# Nanobody mutations at the FliG C-terminal domain

The target was the flagellar motor switch protein FliG C-terminal domain-containing protein from Marispirochaeta.

Target sequence: MTRKSPFPERELARLLMALPRIEIQNRLLKVSDRELALAMLNLDENERSGIYAAVSPEKIRRLREELSMLRRLRLHREDYLTALARVISVLEGRPYTEVLRSYIRPRGRRPG

Starting nanobody, numbered sequentially: EVQLVESGGGLVQAGGSLRLSCVASGITVSTAKLAWYRQPPGNERDWVATILGGFTLYADSVKGRFTVSRDNAKNTLYLQMNSLEPEDTATYYCWDVDNKIWGQGTLVTVSS

Predicted starting complex, target first:
Amino acid sequence: MTRKSPFPERELARLLMALPRIEIQNRLLKVSDRELALAMLNLDENERSGIYAAVSPEKIRRLREELSMLRRLRLHREDYLTALARVISVLEGRPYTEVLRSYIRPRGRRPG
Amino acid sequence: EVQLVESGGGLVQAGGSLRLSCVASGITVSTAKLAWYRQPPGNERDWVATILGGFTLYADSVKGRFTVSRDNAKNTLYLQMNSLEPEDTATYYCWDVDNKIWGQGTLVTVSS
């Protein structure tokens, strides 16, 4: 992460407006459906629409399914913010940290 | 091959309204990722708004006053500008994000 914004949703929107569609598509291919859905959890519909316009119809279906499942979980705002920061980092052109996550202890079961 | 031609600029008093047009050729406006930018005199180009399908974003400085729309039959992008302020004085450009093509610009001058 270069610089943390107090409004990460605004930083996401800036990236979505500025990048060519093919670059958004290519960078988001690296992000799992679960992590992208978690990053979308508190986005408004317009922000979600910006992501949906950059991915395949099949991925949209899977993201909506993941969002439905995530809403049934007791997730903290920190889980959302962590996922959003990773998506922003990937859209900035940084490597997806999948290898680093394998090294770092799993965070996927934070108490709600 | 892709060409964007802006028009509709002019002199308007503060509080007034103006509609800019961007006629496109070589692309289909209904499916393109298009943006409005503006360059105030002596300054850099600033983002104004982006549209792609149902996805729309506006700069904070123009939210609620400016609206982007399209006329697919005329292959034209519009920027409706209401409640104009002297700070809106700029050359306004249409931008094709995916193809990286600028229009020639149209000058808007807002007098106090």
């Amino acid at each position: 992460m270069t610089r943390k914004s107090p409004f990460p949703e605004r930083e996401l929107a800036r990236l979505l407006m500025a990048l060519p569609r093919i670059e958004i598509q290519n960078r988001l291919l690296k992000v799992s459906d679960r992590e992208l859905a978690l990053a979308m959890l508190n986005l408004d519909e317009n922000e979600r629409s910006g992501i949906y316009a950059a991915v395949s119809p099949e991925k949209i279906r899977r993201l909506r399914e993941e969002l439905s499942m995530l809403r049934r979980l007791r997730l903290h705002r920190e889980d959302y913010l962590t996922a959003l920061a990773r998506v922003i980092s990937v859209l900035e052109g940084r490597p997806y940290t999948e290898v680093l996550r394998s090294y770092i202890r799993p965070r996927g079961r934070r108490p709600g | 091959e892709v060409q964007l031609v802006e028009s509709g600029g002019g002199l308007v008093q503060a509080g007034g309204s103006l509609r800019l047009s961007c006629v496109a050729s070589g692309i289909t406006v209904s499916t393109a990722k298009l943006a409005w930018y503006r360059q105030p005199p002596g300054n850099e180009r600033d983002w104004v708004a982006t549209i792609l399908g149902g996805f729309t974003l506006y700069a904070d400085s123009v939210k609620g006053r400016f609206t982007v729309s399209r006329d697919n039959a005329k292959n034209t992008l519009y920027l409706q500008m209401n409640s104009l302020e002297p700070e809106d004085t700029a050359t306004y450009y249409c931008w094709d994000v995916d193809n990286k093509i600028w229009g020639q610009g149209t000058l808007v001058t807002v007098s106090s």

All structures and binding effects described here were computed, and none was measured in an experiment.

## CDR contacts around target Met17, Arg21 and Asn46

The first nanobody mutant combined p.Ala32Glu and p.Phe55Lys. Ala32 in CDR1 had only grazed target Arg21, while Phe55 in CDR2 lay against target Leu16, Asn46, Ser49 and Gly50. Predicted binding was sharply reduced, and no reliable pose emerged. Lysine may have been a poor substitute for a nonpolar ring, though the glutamate could also have contributed.

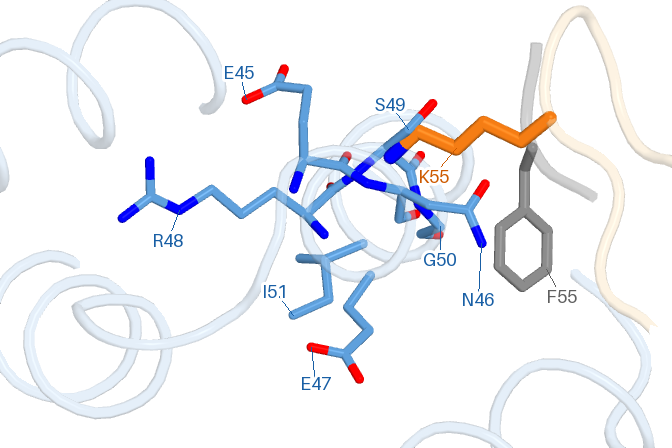
The p.Phe55Lys mutation overlaid on the parent pose near target Asn46, Ser49 and Gly50, with the old side chain gray, the new one orange and target residues blue. These views use one predicted model apiece and draw its polar contacts as dashes; a bond that most other predictions lack is treated as absent in the text.

Next came p.Thr50Val with p.Asp98Trp. Thr50 in CDR2 had rested on target Met17, and Asp98 in CDR3 held target Arg21 through a salt bridge and a hydrogen bond to its backbone. The mutant ranked far lower and could not be placed with confidence. Losing the charge pair was a plausible cause.

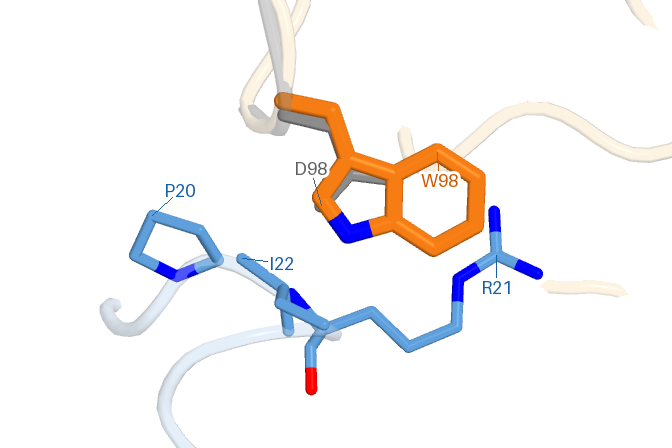
The p.Asp98Trp mutation on the parent pose, beside target Arg21.

The single mutation p.Lys33Gln altered a CDR1 lysine that leaned on target Met17 and hydrogen-bonded to the backbone of target Leu16 and Leu19. It was a large predicted loss, leaving no dependable complex. Shorter and neutral, glutamine probably could not engage those backbone carbonyls as lysine's ammonium group had.

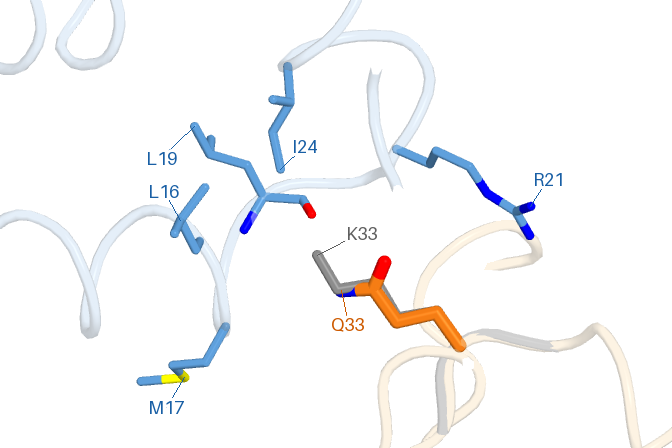
The p.Lys33Gln mutation on the parent pose, with target Leu16, Met17 and Leu19.

Another mutant joined p.Thr50Lys, at the contact with target Met17, to p.Gly54Ser and p.Lys100Arg. Gly54 in CDR2 had skimmed target Asn46 and Ser49, and Lys100 in CDR3 had brushed target Pro20 and Glu23. The set was computed to be very unfavorable. No pose was secure, but a long, charged residue may have fitted badly against the methionine.

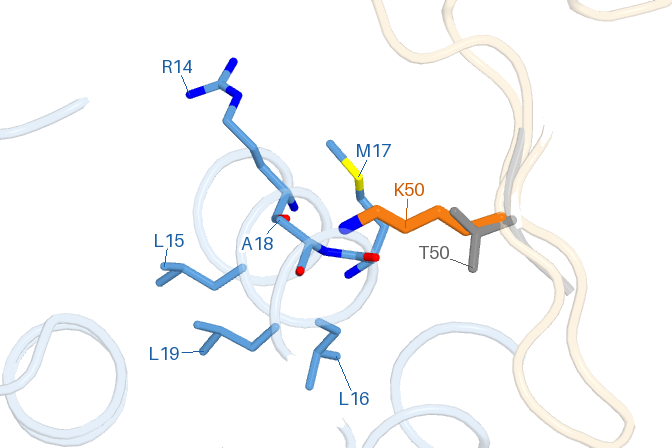
The p.Thr50Lys mutation on the parent pose, near target Met17.

With p.Phe55Val, a small branched side chain replaced the ring spanning target Leu16, Asn46, Ser49 and Gly50. Predicted binding was improved, and this became the parent sequence. The nanobody shifted, with Val55 touching only target Asn46 and Ser49. Binder Thr56 lost its backbone hydrogen bond to target Asn46, and binder Leu57 left target Ala13. These losses did not explain the gain.

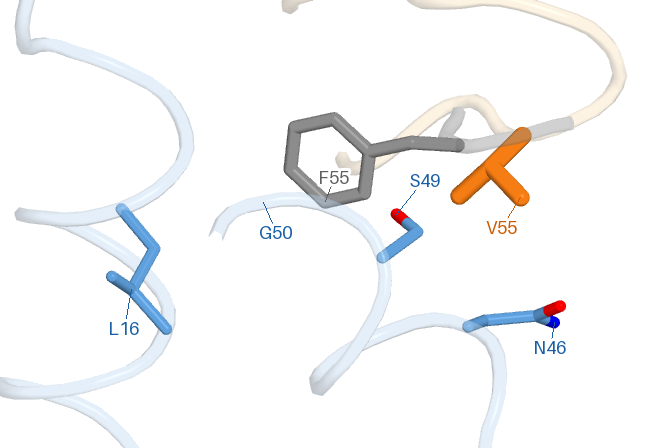
The p.Phe55Val mutation with target Leu16, Asn46, Ser49 and Gly50.

In that pose, binder Thr50 both touched target Met17 and hydrogen-bonded to its backbone. Replacing it alone, through p.Thr50Leu, was predicted to be very harmful and left the placement uncertain. Leucine lacks the hydroxyl, and its bulk probably crowded the site.

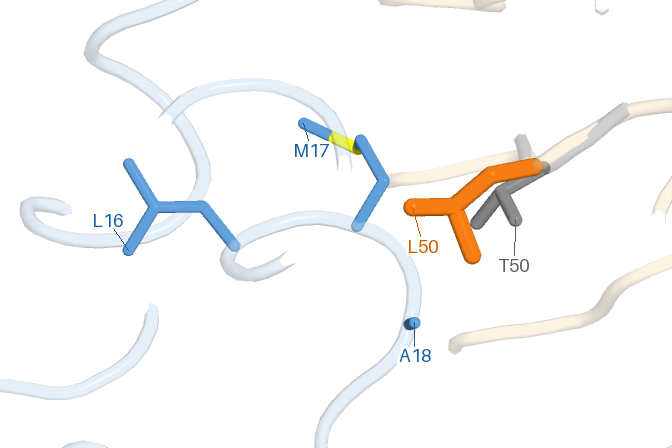
The p.Thr50Leu mutation on the parent pose, against target Met17.

The mutations p.Lys33Tyr, p.Leu52Glu and p.Val97Trp involved all three CDRs. Lys33 had bonded to the target backbone, Leu52 had met target Arg21 and Ala53, and Val97 had covered target Leu19 and Pro20. The mutant ranked far lower, with no convincing pose. Lost hydrogen bonds, added charge or added bulk could each have been responsible.

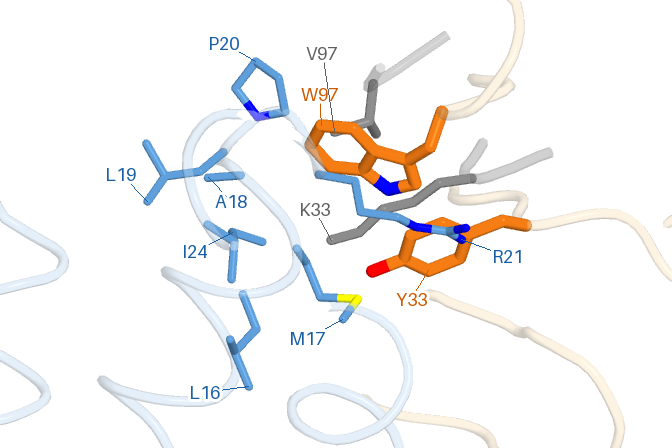
The p.Lys33Tyr and p.Val97Trp mutations with target Leu16 through Arg21.

Pairing p.Lys33Met with p.Asp98Tyr changed both the donor to the backbone of target Leu16 and Leu19 and the acidic partner of target Arg21. A large predicted loss followed, and the complex was poorly defined. Methionine keeps much of lysine's shape, which hinted that nonpolar contact could not replace these polar links.

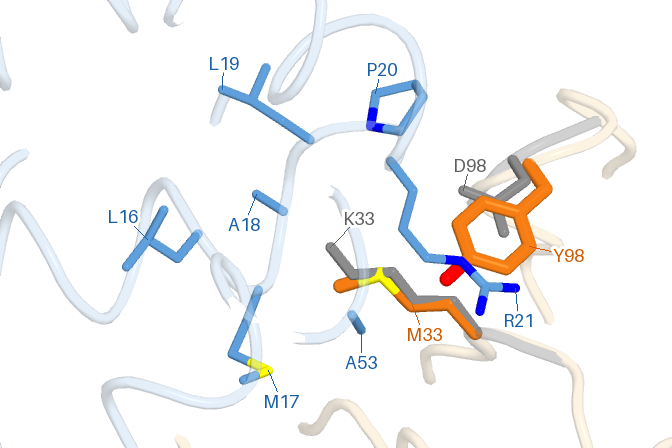
The p.Lys33Met and p.Asp98Tyr mutations on the parent pose, near target Leu16, Leu19 and Arg21.

In CDR2, p.Thr50Pro and p.Leu52Ser replaced the threonine bonded to target Met17 and the leucine lying on target Arg21 and Ala53. Predicted binding was greatly reduced, without a trustworthy pose. Proline may have distorted the strand, while serine offered less nonpolar surface.

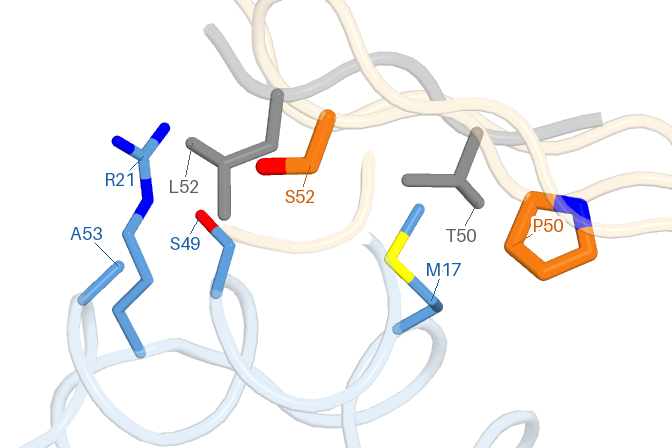
The p.Thr50Pro and p.Leu52Ser mutations with target Met17, Arg21, Ser49 and Ala53.

## CDR2 and its neighbors along the target helices

The next mutant carried p.Thr50Gly, p.Val55Trp and p.Leu57Thr. Thr50 and Leu57 had both contacted target Met17, while Val55 sat on target Asn46 and Ser49. It ranked higher, and all three mutations entered the parent sequence.

In a shifted pose, Trp55 stretched from target Ala13, Leu16 and Met17 to Asn46, Glu47 and Gly50. Binder Gly50 hardly reached target Met17, although Thr57 kept that contact. Binder Leu52 drew back from target Arg21 and Ala53, and Lys100 lost a salt bridge to target Glu23. The indole bridging two helices probably outweighed these losses, perhaps helped by room the glycine made, but no mutation was isolated.

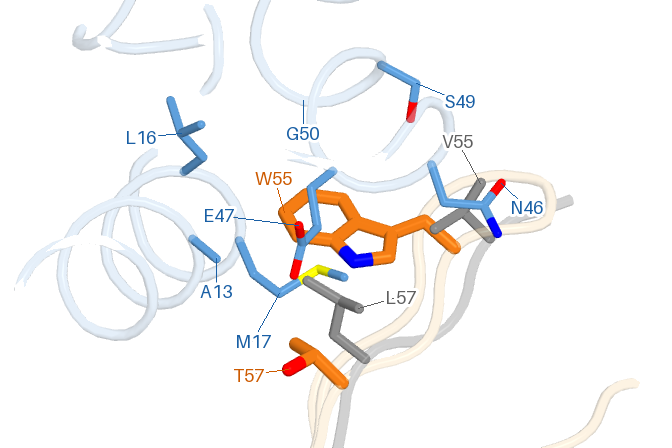
The p.Val55Trp and p.Leu57Thr mutations with target Ala13, Leu16, Met17, Asn46 and Glu47.

Then p.Trp55Phe shrank that bridging ring, and p.Asp98Ala removed the carboxylate paired with target Arg21. Together they were computed to be strongly unfavorable, and no pose could be trusted. Since phenylalanine had occupied position 55 before, the missing salt bridge seemed the likelier cause.

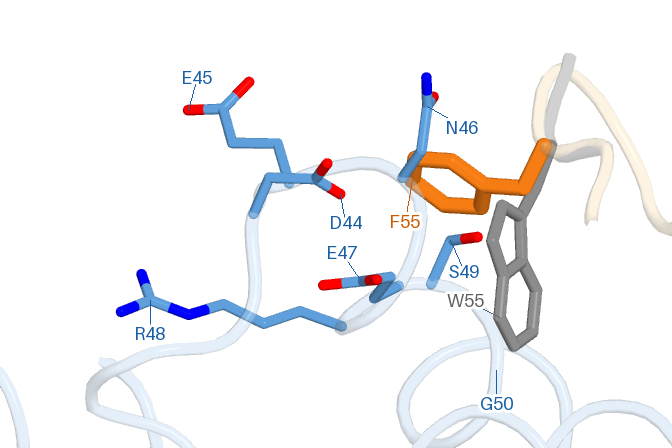
The p.Trp55Phe mutation on the parent pose, near target Asn46, Glu47 and Gly50.

The mutations p.Lys33Glu and p.Gly50Ala affected the lysine bonded to target Leu16 and Leu19 and the glycine just within reach of target Met17. This mutant ranked far lower and had no clear placement. A carboxylate cannot donate hydrogen bonds to carbonyls and would probably be repelled by them; alanine's share was unknown.

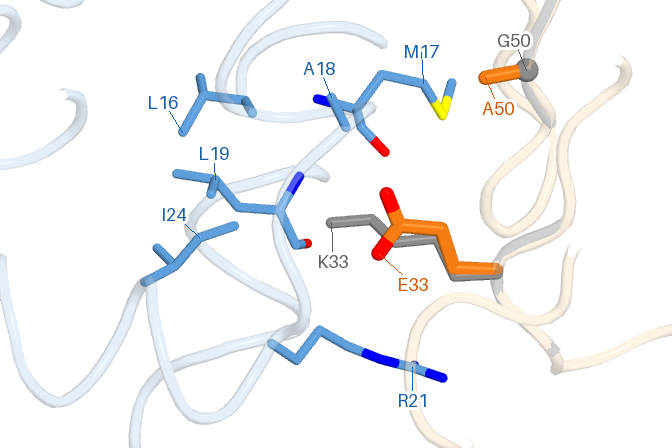
The p.Lys33Glu and p.Gly50Ala mutations on the parent pose, with target Leu16, Met17 and Leu19.

Next, p.Gly54Asn, at a glancing contact with target Asn46, accompanied p.Trp55Phe at the bridge between the helices. Predicted binding was essentially unchanged, and the parent sequence was retained. Asn54 stayed peripheral, and Phe55 kept the tryptophan's partners except target Glu47. Binder Trp47 gained target Arg14, and Leu52 regained target Arg21 and Ala53, possibly compensating. This tolerance of phenylalanine strengthened the earlier suspicion of p.Asp98Ala.

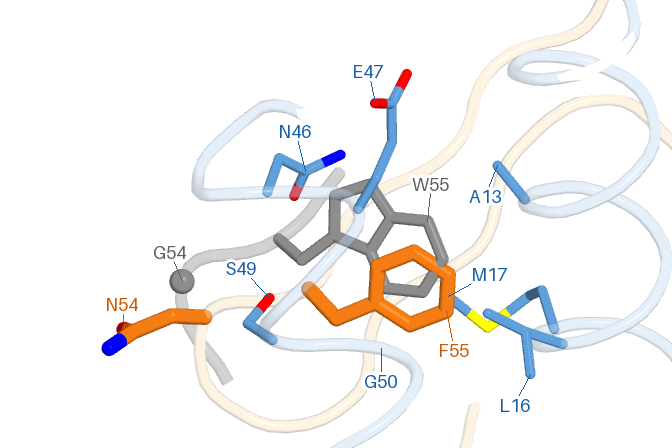
The p.Gly54Asn and p.Trp55Phe mutations with target Leu16, Met17, Asn46, Glu47 and Ser49.

The same p.Trp55Phe was then paired with p.Thr57Ser, which took a methyl group from a residue resting on target Met17. The result was a predicted loss. Phe55 again missed target Glu47, but Ser57 touched target Ala13 and Met17, and binder Trp47 and Leu52 gained contacts. The contacts thus offered no clear explanation, although serine's smaller nonpolar surface may have mattered.

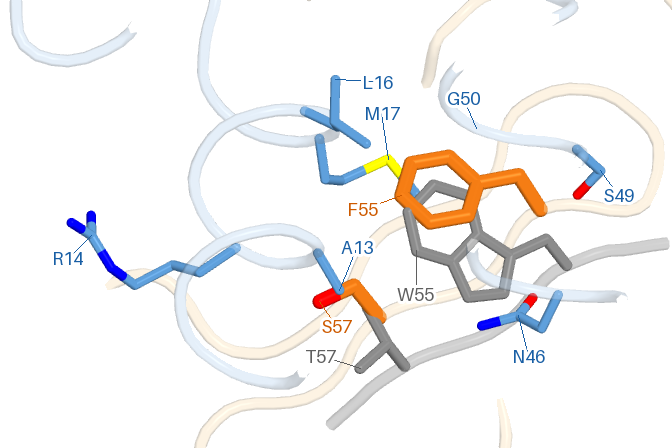
The p.Trp55Phe and p.Thr57Ser mutations with target Ala13, Arg14, Met17 and Asn46.

Combining p.Gly50Thr with p.Trp55Phe restored two starting residues, in place of the glycine near target Met17 and the indole across the helices. This was predicted to be very harmful, and the pose became unreliable. The mutant differed from the starting nanobody only in having Thr57 for Leu57, suggesting that these CDR2 positions depended on one another.

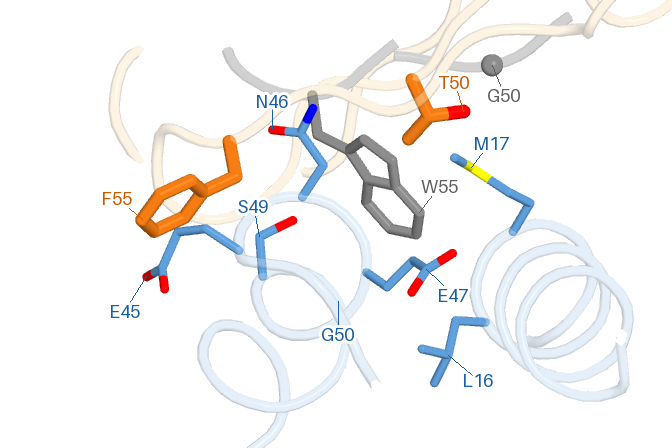
The p.Gly50Thr and p.Trp55Phe mutations with target Leu16, Met17 and Asn46.

Another mutant brought together p.Lys33Pro, p.Leu52Asp and p.Thr57Gly. Lys33 had supplied hydrogen bonds to the target backbone, Leu52 had lain loosely near target Arg21 and Ala53, and Thr57 had touched target Met17. Predicted binding was severely reduced, with no credible complex. Losing the lysine may have sufficed, though proline and glycine could also have disturbed the backbone.

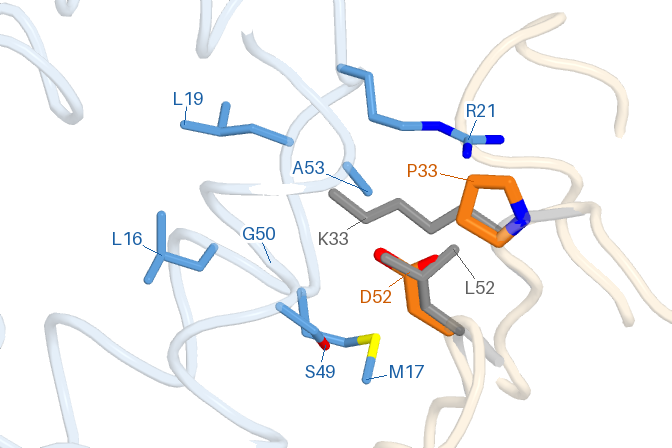
The p.Lys33Pro and p.Leu52Asp mutations on the parent pose, near target Leu16, Leu19, Arg21 and Ala53.

With p.Gly54Arg and p.Thr57Leu, larger side chains replaced the glycine skirting target Asn46 and the threonine on target Met17. The pair was computed to be favorable and joined the parent sequence. Leu57 covered target Ala13, Arg14 and Met17, and binder Trp47 also met Arg14, while Arg54 only brushed target Asn46. Broader nonpolar contact from leucine was the likelier reason, though it was not tested separately.

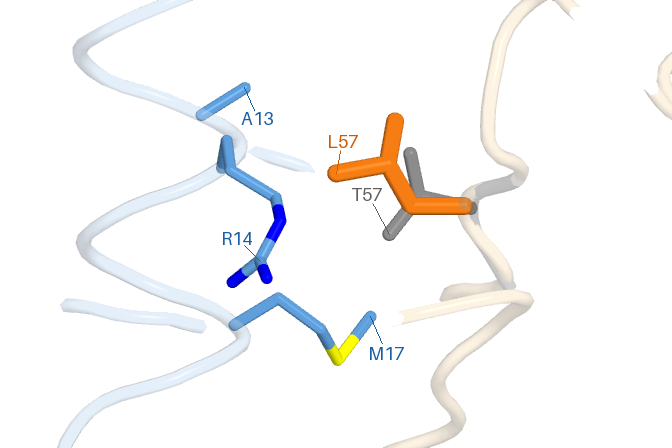
The p.Thr57Leu mutation with target Ala13, Arg14 and Met17.

The mutations p.Ile51Asp, p.Trp55Ile and p.Thr56Ala changed the bridging tryptophan and two residues that scarcely reached target Met17. The mutant ranked far lower and lacked a reliable pose. Isoleucine may have been too small to span the helices, and aspartate at the usually inward-facing position 51 may have unsettled CDR2.

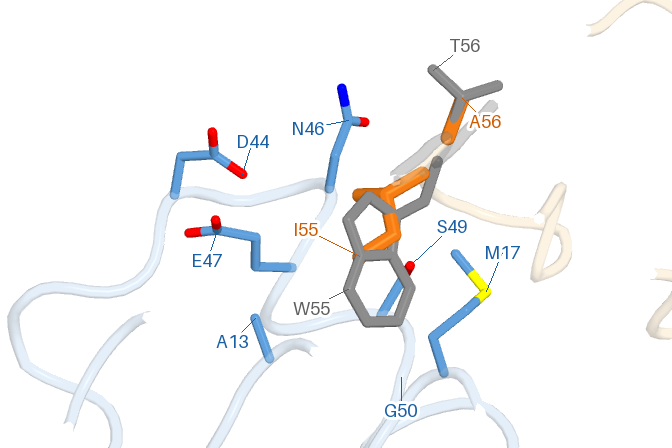
The p.Trp55Ile and p.Thr56Ala mutations on the parent pose, near target Ala13, Met17 and Asn46.

## The whole interface

The best design was the mutant that introduced Arg54 and restored Leu57. It ranked far higher than the start and had a confidently predicted interface, with the net mutations p.Thr50Gly, p.Gly54Arg and p.Phe55Trp.

Final sequence: EVQLVESGGGLVQAGGSLRLSCVASGITVSTAKLAWYRQPPGNERDWVAGILGRWTLYADSVKGRFTVSRDNAKNTLYLQMNSLEPEDTATYYCWDVDNKIWGQGTLVTVSS

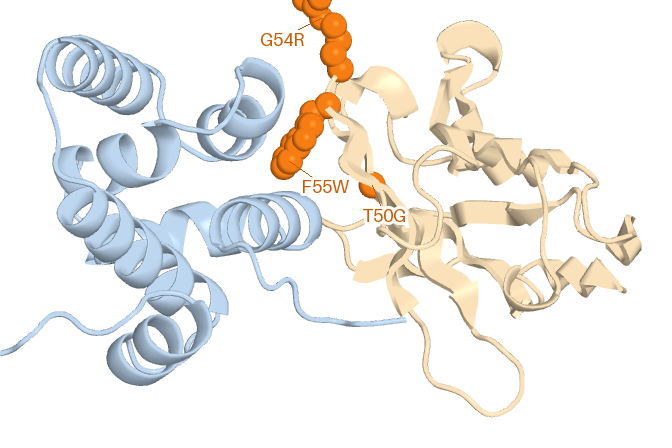
The final complex, with the target pale blue, the binder pale orange and side chains that differ from the start as orange spheres.

The predictions favored polar anchors beside a nonpolar patch. The best-supported anchor was binder Lys33, donating hydrogen bonds to the backbone of target Leu16 and Leu19. An acidic residue at binder position 98, paired with target Arg21, also appeared important, though it was never changed alone. Around them, the binder's Thr31 backbone bonded to target Arg21, Val97 covered target Leu19 and Pro20, and framework Trp47 and Asp60 met target Arg14 and Arg10, respectively.

In CDR2, the favored combination was a large aromatic at position 55 spanning the helices, leucine at 57 over target Ala13, Arg14 and Met17, and glycine at 50, while peripheral position 54 accepted larger polar residues. These preferences depended on context, since valine had outranked phenylalanine at 55 in the starting nanobody. The predictions argued against replacing Lys33 or Asp98, against bulk at position 50 and, less certainly, against acidic residues at 51 or 52 and very small ones at 57.